The target is the divalent cation tolerance protein CutA from Sphingobacteriaceae.

Target sequence: MVNVIIYLKKEFKAEELVSFLLSEKLIATASIDENNISYQIHNDRLHKEVYSVITAKTKAVLLNNIIKVVEEKVGADVLINSTPIVGSNKIFDELVKDNTKKN

Starting nanobody, numbered sequentially: QVQLVESGGGLVQAGGSLRLACIASGRTRSLAIVAWFRQAPGKEREFVAAIFKFSTAIYYGESVKGRFTISRDNAKNTVYLQMNRLKPEDTAVYFCAARSRPTKDYYRPESYDFWGQGTQVTVSS

This is the structural model for those sequences.
């Protein structure tokens, strides 16, 4: 199982994207962290970007499909990464299994 | 797939108002753009307005800016076109259209995969 992390700039509607991904059974659950400030260096200057950050729980096998459909809906410049879920309790495993597409 | 049904057309005097509704059914959460086009007799379809689902983008045709407002009610799967200060040149069949991916070519009828049957709007002088 993986966390999928999606960074949306403020012109995008994070709840609409989460609703779509849930309805397709591509993710089991998600949280949205609004007003997340990210920092990077751009042209030798400190750059701030404000994101709505989506953290979604799903099966690792669905990751590539999620990347594809998110890029189709919001554009290919969206930042997406994932992290492994190295362990979980039974109710969490059932939540993910019962609410995501079968292979 | 997706079915679109327009309603709210009719006859109205110049200066009046109408509200059109585009009711979507099927896989509606996948739709990225819903738009209105219109076609007067003997003319090609003209872009009226578009609303994006996954962004805040909204666009209007030049001839309707400031008079028409597009909006979305997700609970009803409905996109509205509020038409104010109607003119005789607004007389046309109004069509709802939708597509599943965003595009810069939102103003082109060829960009849309799903179409309603249209609703007649007639503005008398």
């Amino acid at each position: 199982m993986v966390n999928v992390i999606i960074y949306l700039k403020k012109e995008f509607k994070a709840e609409e994207l989460v609703s779509f991904l849930l309805s397709e059974k591509l993710i089991a659950t998600a949280s949205i962290d609004e007003n997340n400030i990210s920092y990077q260096i751009h042209n030798d200057r400190l750059h701030k970007e404000v994101y709505s950050v989506i953290t979604a729980k799903t099966k690792a096998v669905l990751l590539n499909n999620i990347i594809k459909v998110v890029e189709e809906k919001v554009g290919a410049d969206v930042l997406i990464n994932s992290t492994p879920i190295v362990g979980s309790n039974k109710i969490f495993d059932e939540l993910v299994k019962d609410n995501t597409k079968k292979n | 797939q997706v079915q679109l049904v327009e309603s709210g057309g009719g006859l109205v005097q110049a200066g009046g108002s109408l509200r059109l509704a585009c009711i979507a059914s099927g896989r509606t959460r996948s739709l990225a753009i819903v738009a209105w086009f219109r076609q007067a007799p003997g003319k090609e379809r003209e872009f009226v307005a578009a609303i994006f689902k996954f962004s805040t983008a909204i666009y209007y045709g030049e001839s309707v800016k400031g008079r028409f407002t597009i909006s979305r009610d997700n609970a009803k799967n409905t996109v509205y076109l509020q038409m104010n200060r109607l003119k005789p040149e607004d007389t046309a069949v109004y069509f709802c259209a939708a597509r599943s991916r965003p595009t810069k070519d939102y103003y082109r009828p060829e960009s849309y995969d799903f179409w309603g049957q249209g609703t007649q709007v007639t503005v008398s002088s």

All structures here, and all verdicts on whether binding rises, falls or holds, are computed rather than measured.

Problem: Would ordering P102S give me a better predicted binder? In the nanobody's CDR3 loop, P102 rests against target K73.

Solution: Yes, a better one, and it becomes the working design. S102 hydrogen-bonds to the backbones of target E72 and K73. Serine has the backbone NH and the hydroxyl that proline lacks, which probably explains the gain.

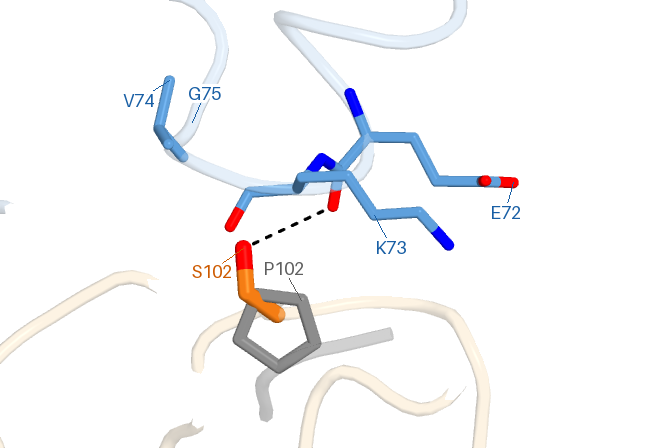
P102S beside target E72 and K73, with the old side chain gray, the new one orange and target residues blue. Here and below, any dashes link polar atoms that lie close in one sampled model; the discussion ignores those that don't recur across predictions.

Problem: Does S30R+K53W+F54W+S55G make the binder stick better? S30 in CDR1 touches target F20 and K73. In CDR2, K53 meets target E16, F54 lies against target E16, L17, F20 and K73, and S55 touches target F12.

Solution: No, predicted binding is far worse. The model cannot place this variant reliably. Three bulkier side chains may overcrowd a close fit.

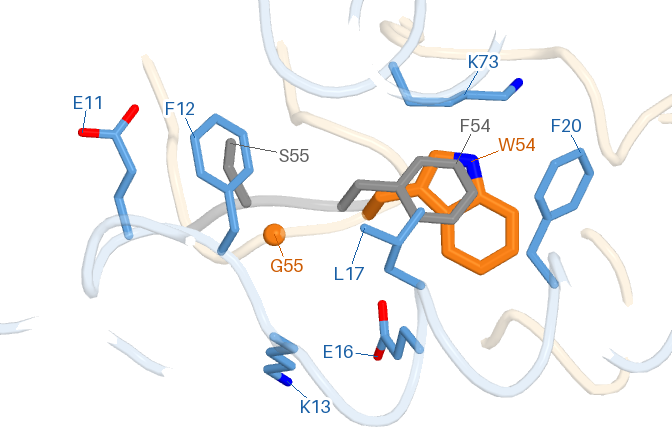
F54W+S55G with target F12, E16, L17 and F20.

Problem: Is predicted binding lower or higher after R29L+S30I+S100L+S102A? R29 in CDR1 hydrogen-bonds to target S19, S30 and CDR3's S100 make backbone hydrogen bonds with target K73, and S102 bonds to target E72 and K73.

Solution: Much lower. No dependable complex emerges. Making four polar side chains hydrophobic may sacrifice hydrogen bonds, though no single edit can be blamed.

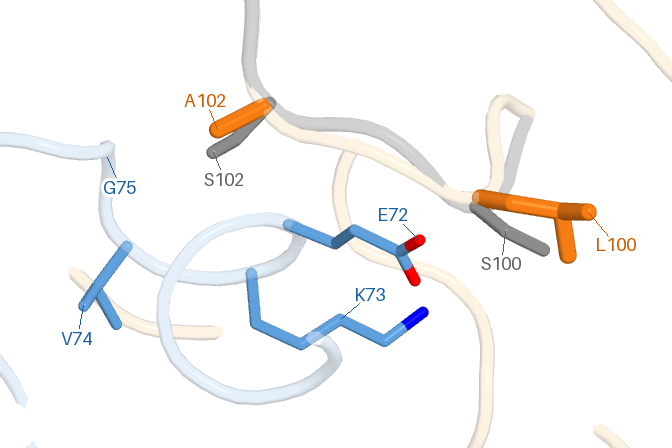
S102A+S100L near target E72, K73 and V74.

Problem: Does the K53R+S100L+K104S+D105E variant outperform the working design? K53 touches target E16 and S100 bonds to target K73, while K104 and D105 in CDR3 make no lasting contact.

Solution: Yes, it is predicted to outperform, and all four edits carry forward. R53 adds a salt bridge to target E16, L100 keeps the backbone bond, and S104 and E105 stay off the target. S102 loses its bond to target K73. The new charge pair is a plausible contributor, but this round does not isolate it.

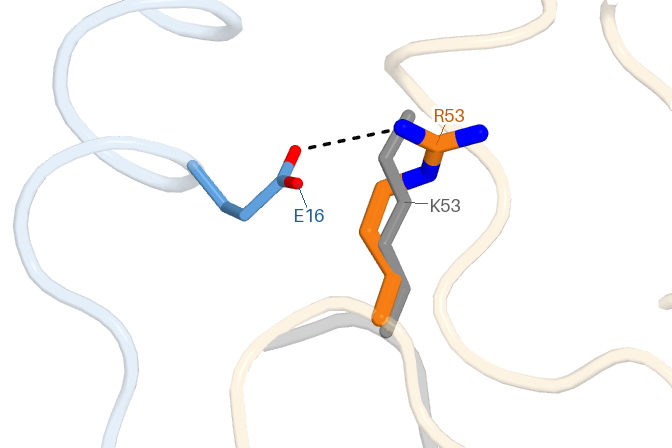
K53R beside target E16.

Problem: Would ordering R27F+S102T give me a better binder? R27 in CDR1 forms a salt bridge with target E24, and S102 pairs with the backbone of target E72.

Solution: No, a worse one by prediction. T102 keeps its bond and adds contact with target K73 and V74, but F27 finds no steady partner and R29 lets go of target S19. Those CDR1 losses probably outweigh the added packing.

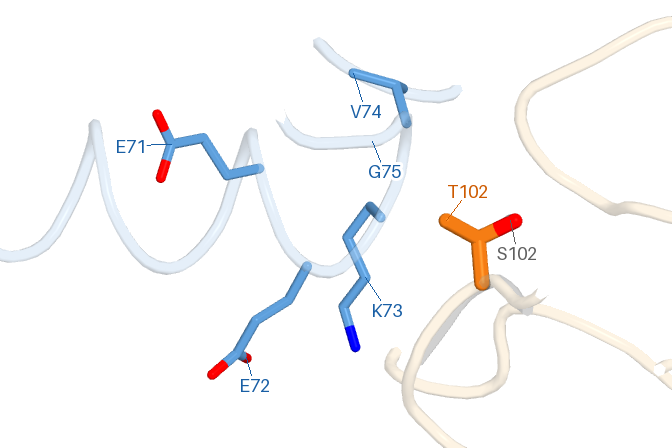
S102T near target E72, K73 and V74.

Problem: Does R27V+F54Y help the binder stick? R27 pairs with target E24, while F54 bonds to the backbone of target K13 and nestles among E16, L17, F20 and K73.

Solution: No, modelled binding falls sharply. Y54 keeps the same partners, but V27 only grazes target E24 and S30 loses target F20. The missing salt bridge is again a suspect, and burying tyrosine's hydroxyl could add to the cost.

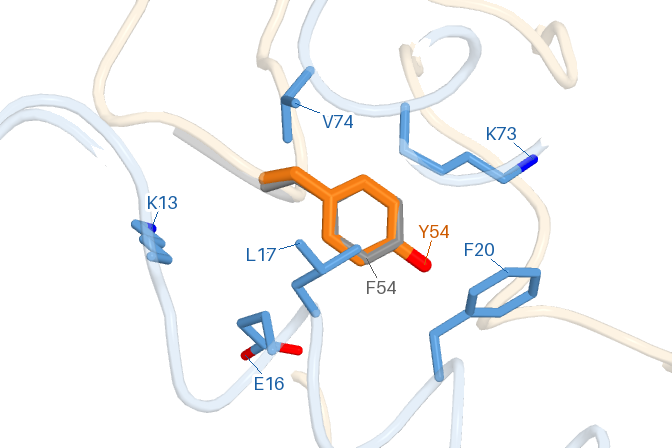
F54Y among target K13, E16, L17 and F20.

Problem: Is predicted binding lower or higher after R53K+S55R? R53 forms a salt bridge with target E16, and S55 touches target F12.

Solution: Far lower. K53 keeps the bridge and R55 still meets target F12, so the contacts do little to explain the drop. A large cation at 55 may sit poorly near target K13.

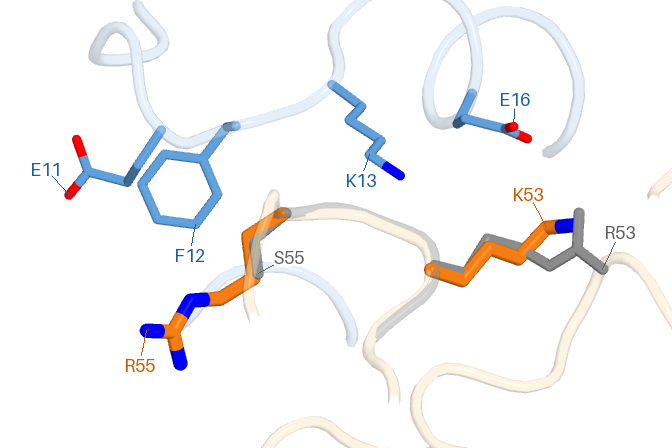
S55R+R53K with target F12, K13 and E16.

Problem: Does S102N outperform the working design? S102 shares a backbone hydrogen bond with target E72.

Solution: No, they are predicted to perform alike, so serine stays. N102 keeps the bond and also touches target K73. A bond between backbones can apparently accommodate either small polar side chain.

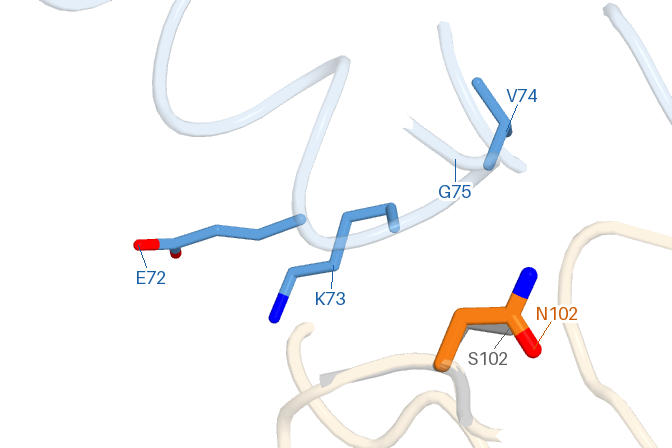
S102N beside target E72 and K73.

Problem: Would ordering R29L+R53G give me a better binder? R29 bonds to target S19 and lies against F20, while R53 pairs with target E16.

Solution: No, the prediction is a much worse binder, with no trustworthy placement. Neither new side chain can supply arginine's polar contacts, and losing two positive charges near target E16 and E24 probably hurts.

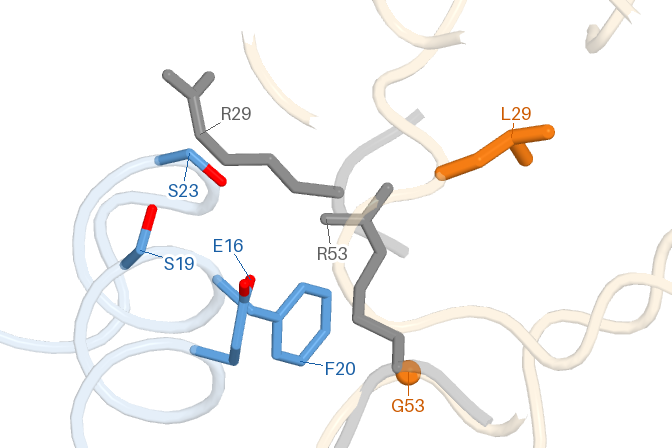
R29L+R53G, overlaid on the earlier design's pose, near target E16, S19 and F20.

Problem: Does R29P make the binder stick better? R29 lies across target S19 and F20, hydrogen-bonding to the serine.

Solution: No, it weakens predicted binding. P29 only brushes target F20 and S23. Proline cannot donate the hydrogen bond and may also constrain the loop.

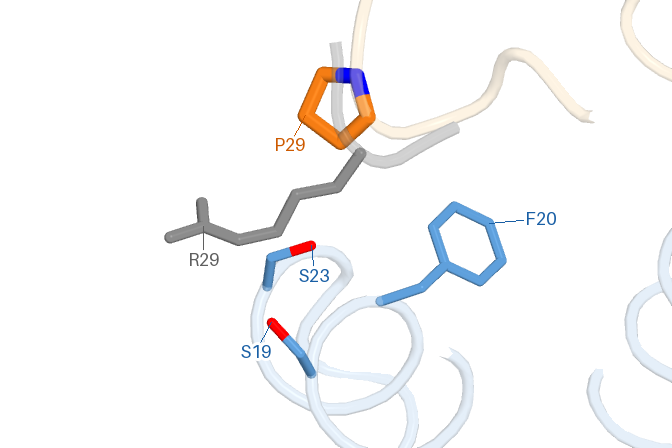
R29P facing target S19, F20 and S23.

Problem: Is predicted binding lower or higher after R53K+F54M+R101Y+S102E? R53 and CDR3's R101 form salt bridges with target E16 and E72 respectively, F54 sits against target L17 and F20, and S102 bonds to target E72.

Solution: Much lower, and the binder's position becomes uncertain. Likely costs include losing the ring at 54 and placing an acid beside target E72 while removing that glutamate's positive partner.

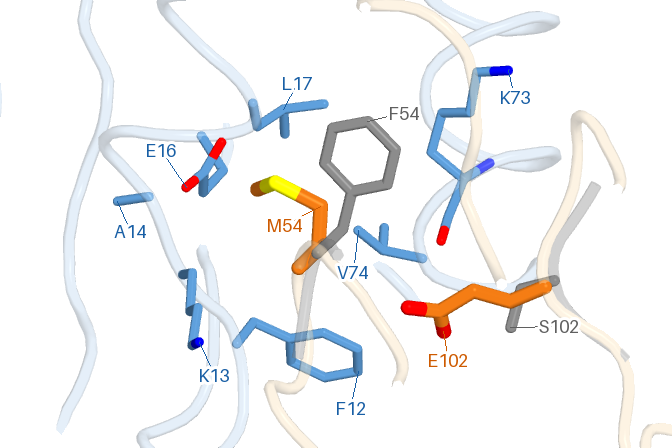
F54M+S102E, superimposed on the earlier design's pose, near target K13, E16, L17 and K73.

Problem: Does R53K+T56N outperform the working design? R53 pairs with target E16, and T56 in CDR2 makes two hydrogen bonds to the backbone of target E11.

Solution: No, it is predicted to underperform badly, with no reliable binding arrangement. Earlier designs docked with lysine at 53, so suspicion falls more on N56, which may not reproduce threonine's bonding geometry.

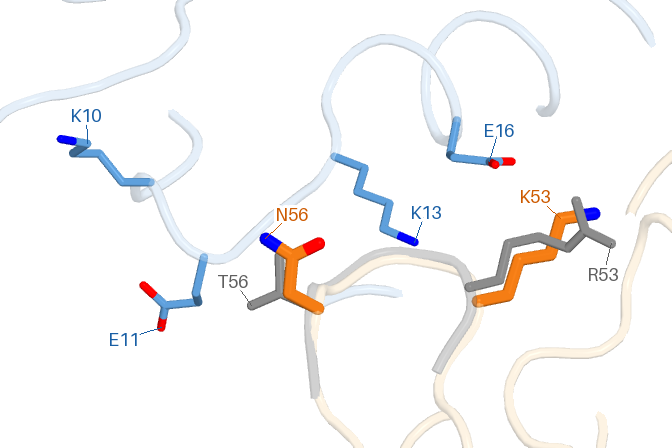
T56N+R53K with target E11, K13 and E16.

Problem: Would ordering F54L+S55T+T56N+R101E give me a better binder? F54 lies against target L17 and F20, S55 touches target F12, T56 bonds to target E11, and R101 pairs with target E72.

Solution: No, a far worse one in the model, which cannot settle on a complex. Three consecutive CDR2 contacts change, and E101 would be expected to repel target E72. Any of these could contribute.

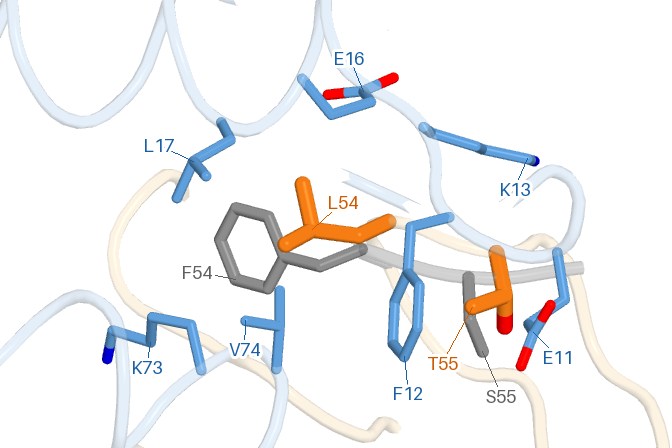
F54L+S55T, laid over the earlier design's pose, near target E11, F12 and L17.

Problem: Does R29K improve the binder's hold? R29 bonds to target S19 and packs against S19 and F20.

Solution: No, predicted binding stays roughly where it was, and arginine remains. K29 keeps the hydrogen bond while its packing shifts to target S23. Either long, positive hydrogen-bond donor seems to serve.

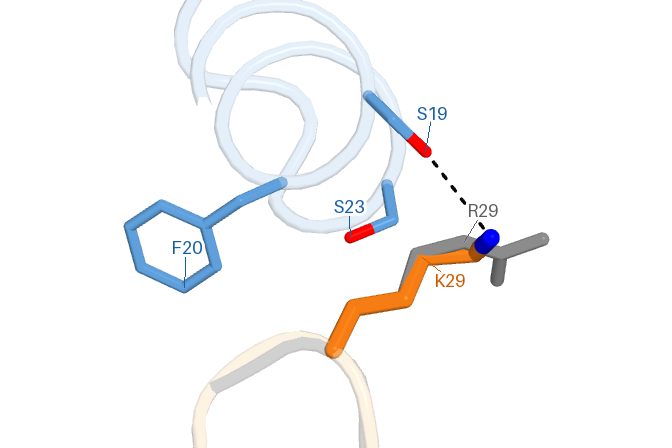
R29K beside target S19, F20 and S23.

Problem: Is predicted binding lower or higher after R29H+S102Y? R29 contacts target S19 and F20, and S102 bonds to the backbone of target E72.

Solution: Lower. H29 trades the bond to target S19 for one to E24, and S30 loses target F20. Y102 keeps its backbone bond and reaches target G75. The rearranged CDR1 contacts may be responsible, although tyrosine's bulk cannot be ruled out.

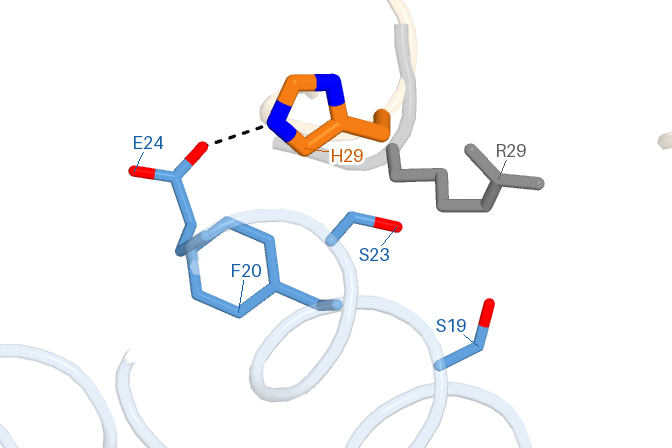
R29H among target S19, F20, S23 and E24.

Problem: Does R29F+T56S outperform the working design? R29 hydrogen-bonds to target S19, and T56 bonds twice to target E11.

Solution: No, it falls far short in prediction, even though the binder's framework R72 gains a salt bridge to target E16. S56 keeps both bonds, whereas F29 rests on target S19 and S23 without one. Losing the donor and charge at 29 is the likelier cause, but threonine's methyl could matter too.

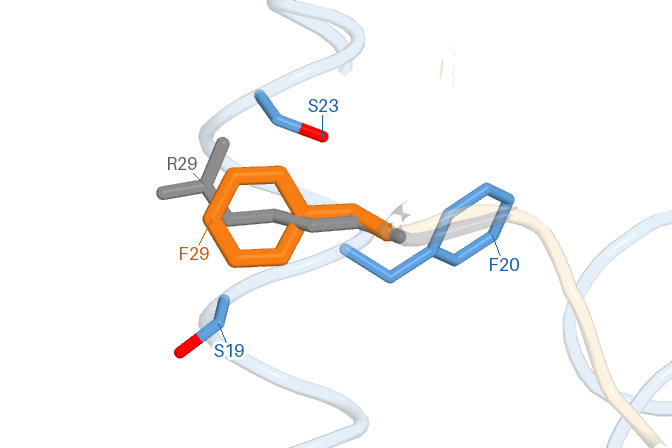
R29F against target S19, F20 and S23.

Problem: Would ordering R53S+F54Q give me a better binder? R53 pairs with target E16, and F54 packs among target E16, L17, F20 and K73.

Solution: No, a much worse one is expected, and no convincing complex forms. Serine cannot make the salt bridge, and polar glutamine probably suits the hydrophobic patch poorly.

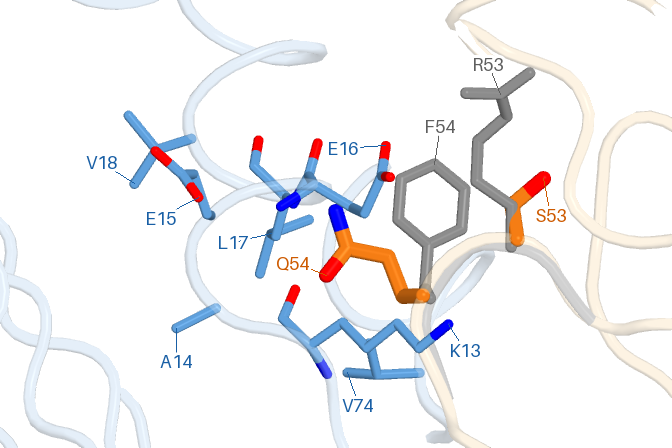
R53S+F54Q, overlaid on the earlier design's pose, near target K13, E16 and L17.

Problem: Does V34T+S102T make the binder stick better? V34 in CDR1 has no lasting target contact, and S102 bonds to the backbone of target E72.

Solution: Yes, it improves predicted binding, and both edits are kept. T102 retains the bond and adds packing on target K73 and V74, plausibly through its extra methyl, this time with R27 intact. T34 stays off the target but could act indirectly, so the credit belongs to the pair.

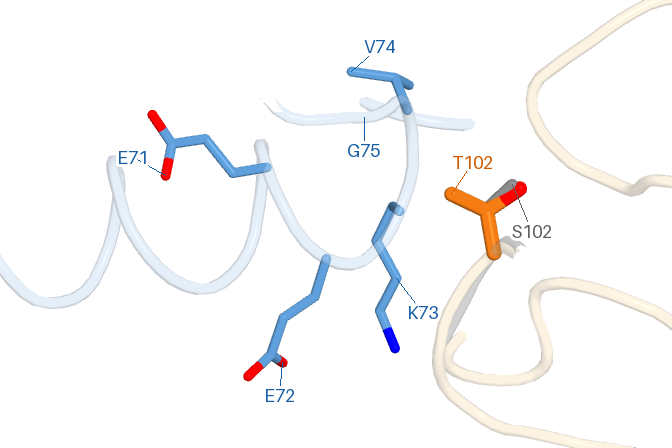
S102T against target E72, K73 and V74.

That round gives the best design overall, V34T+K53R+S100L+P102T+K104S+D105E relative to the start. It is predicted to bind far better than the starting nanobody, through a confidently modelled interface.

Final sequence: QVQLVESGGGLVQAGGSLRLACIASGRTRSLAITAWFRQAPGKEREFVAAIFRFSTAIYYGESVKGRFTISRDNAKNTVYLQMNRLKPEDTAVYFCAARLRTTSEYYRPESYDFWGQGTQVTVSS

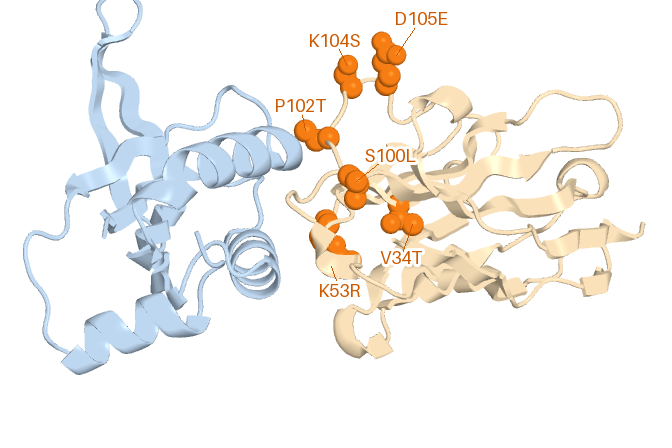
The final complex, with the target pale blue, the binder pale orange and side chains that differ from the start as orange spheres.

For this target, the predictions favor a binder that grips two helices and an adjoining loop. Binder F54 supplies an aromatic ring against target L17 and F20, with a small S55 beside target F12 and T56 bonded to the backbone of target E11. Around this center, positive side chains suit the polar helix face: binder R27 for target E24, R53 for target E16, and arginine or lysine at 29 for target S19. Binder S30 bridges target F20 and K73.

Along the other helix, binder L100 bonds to target K73 and R101 lies against target E72. Position 102 favors a small polar residue with a free backbone NH, with threonine in the best design.

The predictions argue against proline at 29 or 102. They also discourage uncharged replacements at 27, 29 or 53, substitutions at 54 to 56, and acids next to target E72, although those warnings rest mostly on combined edits.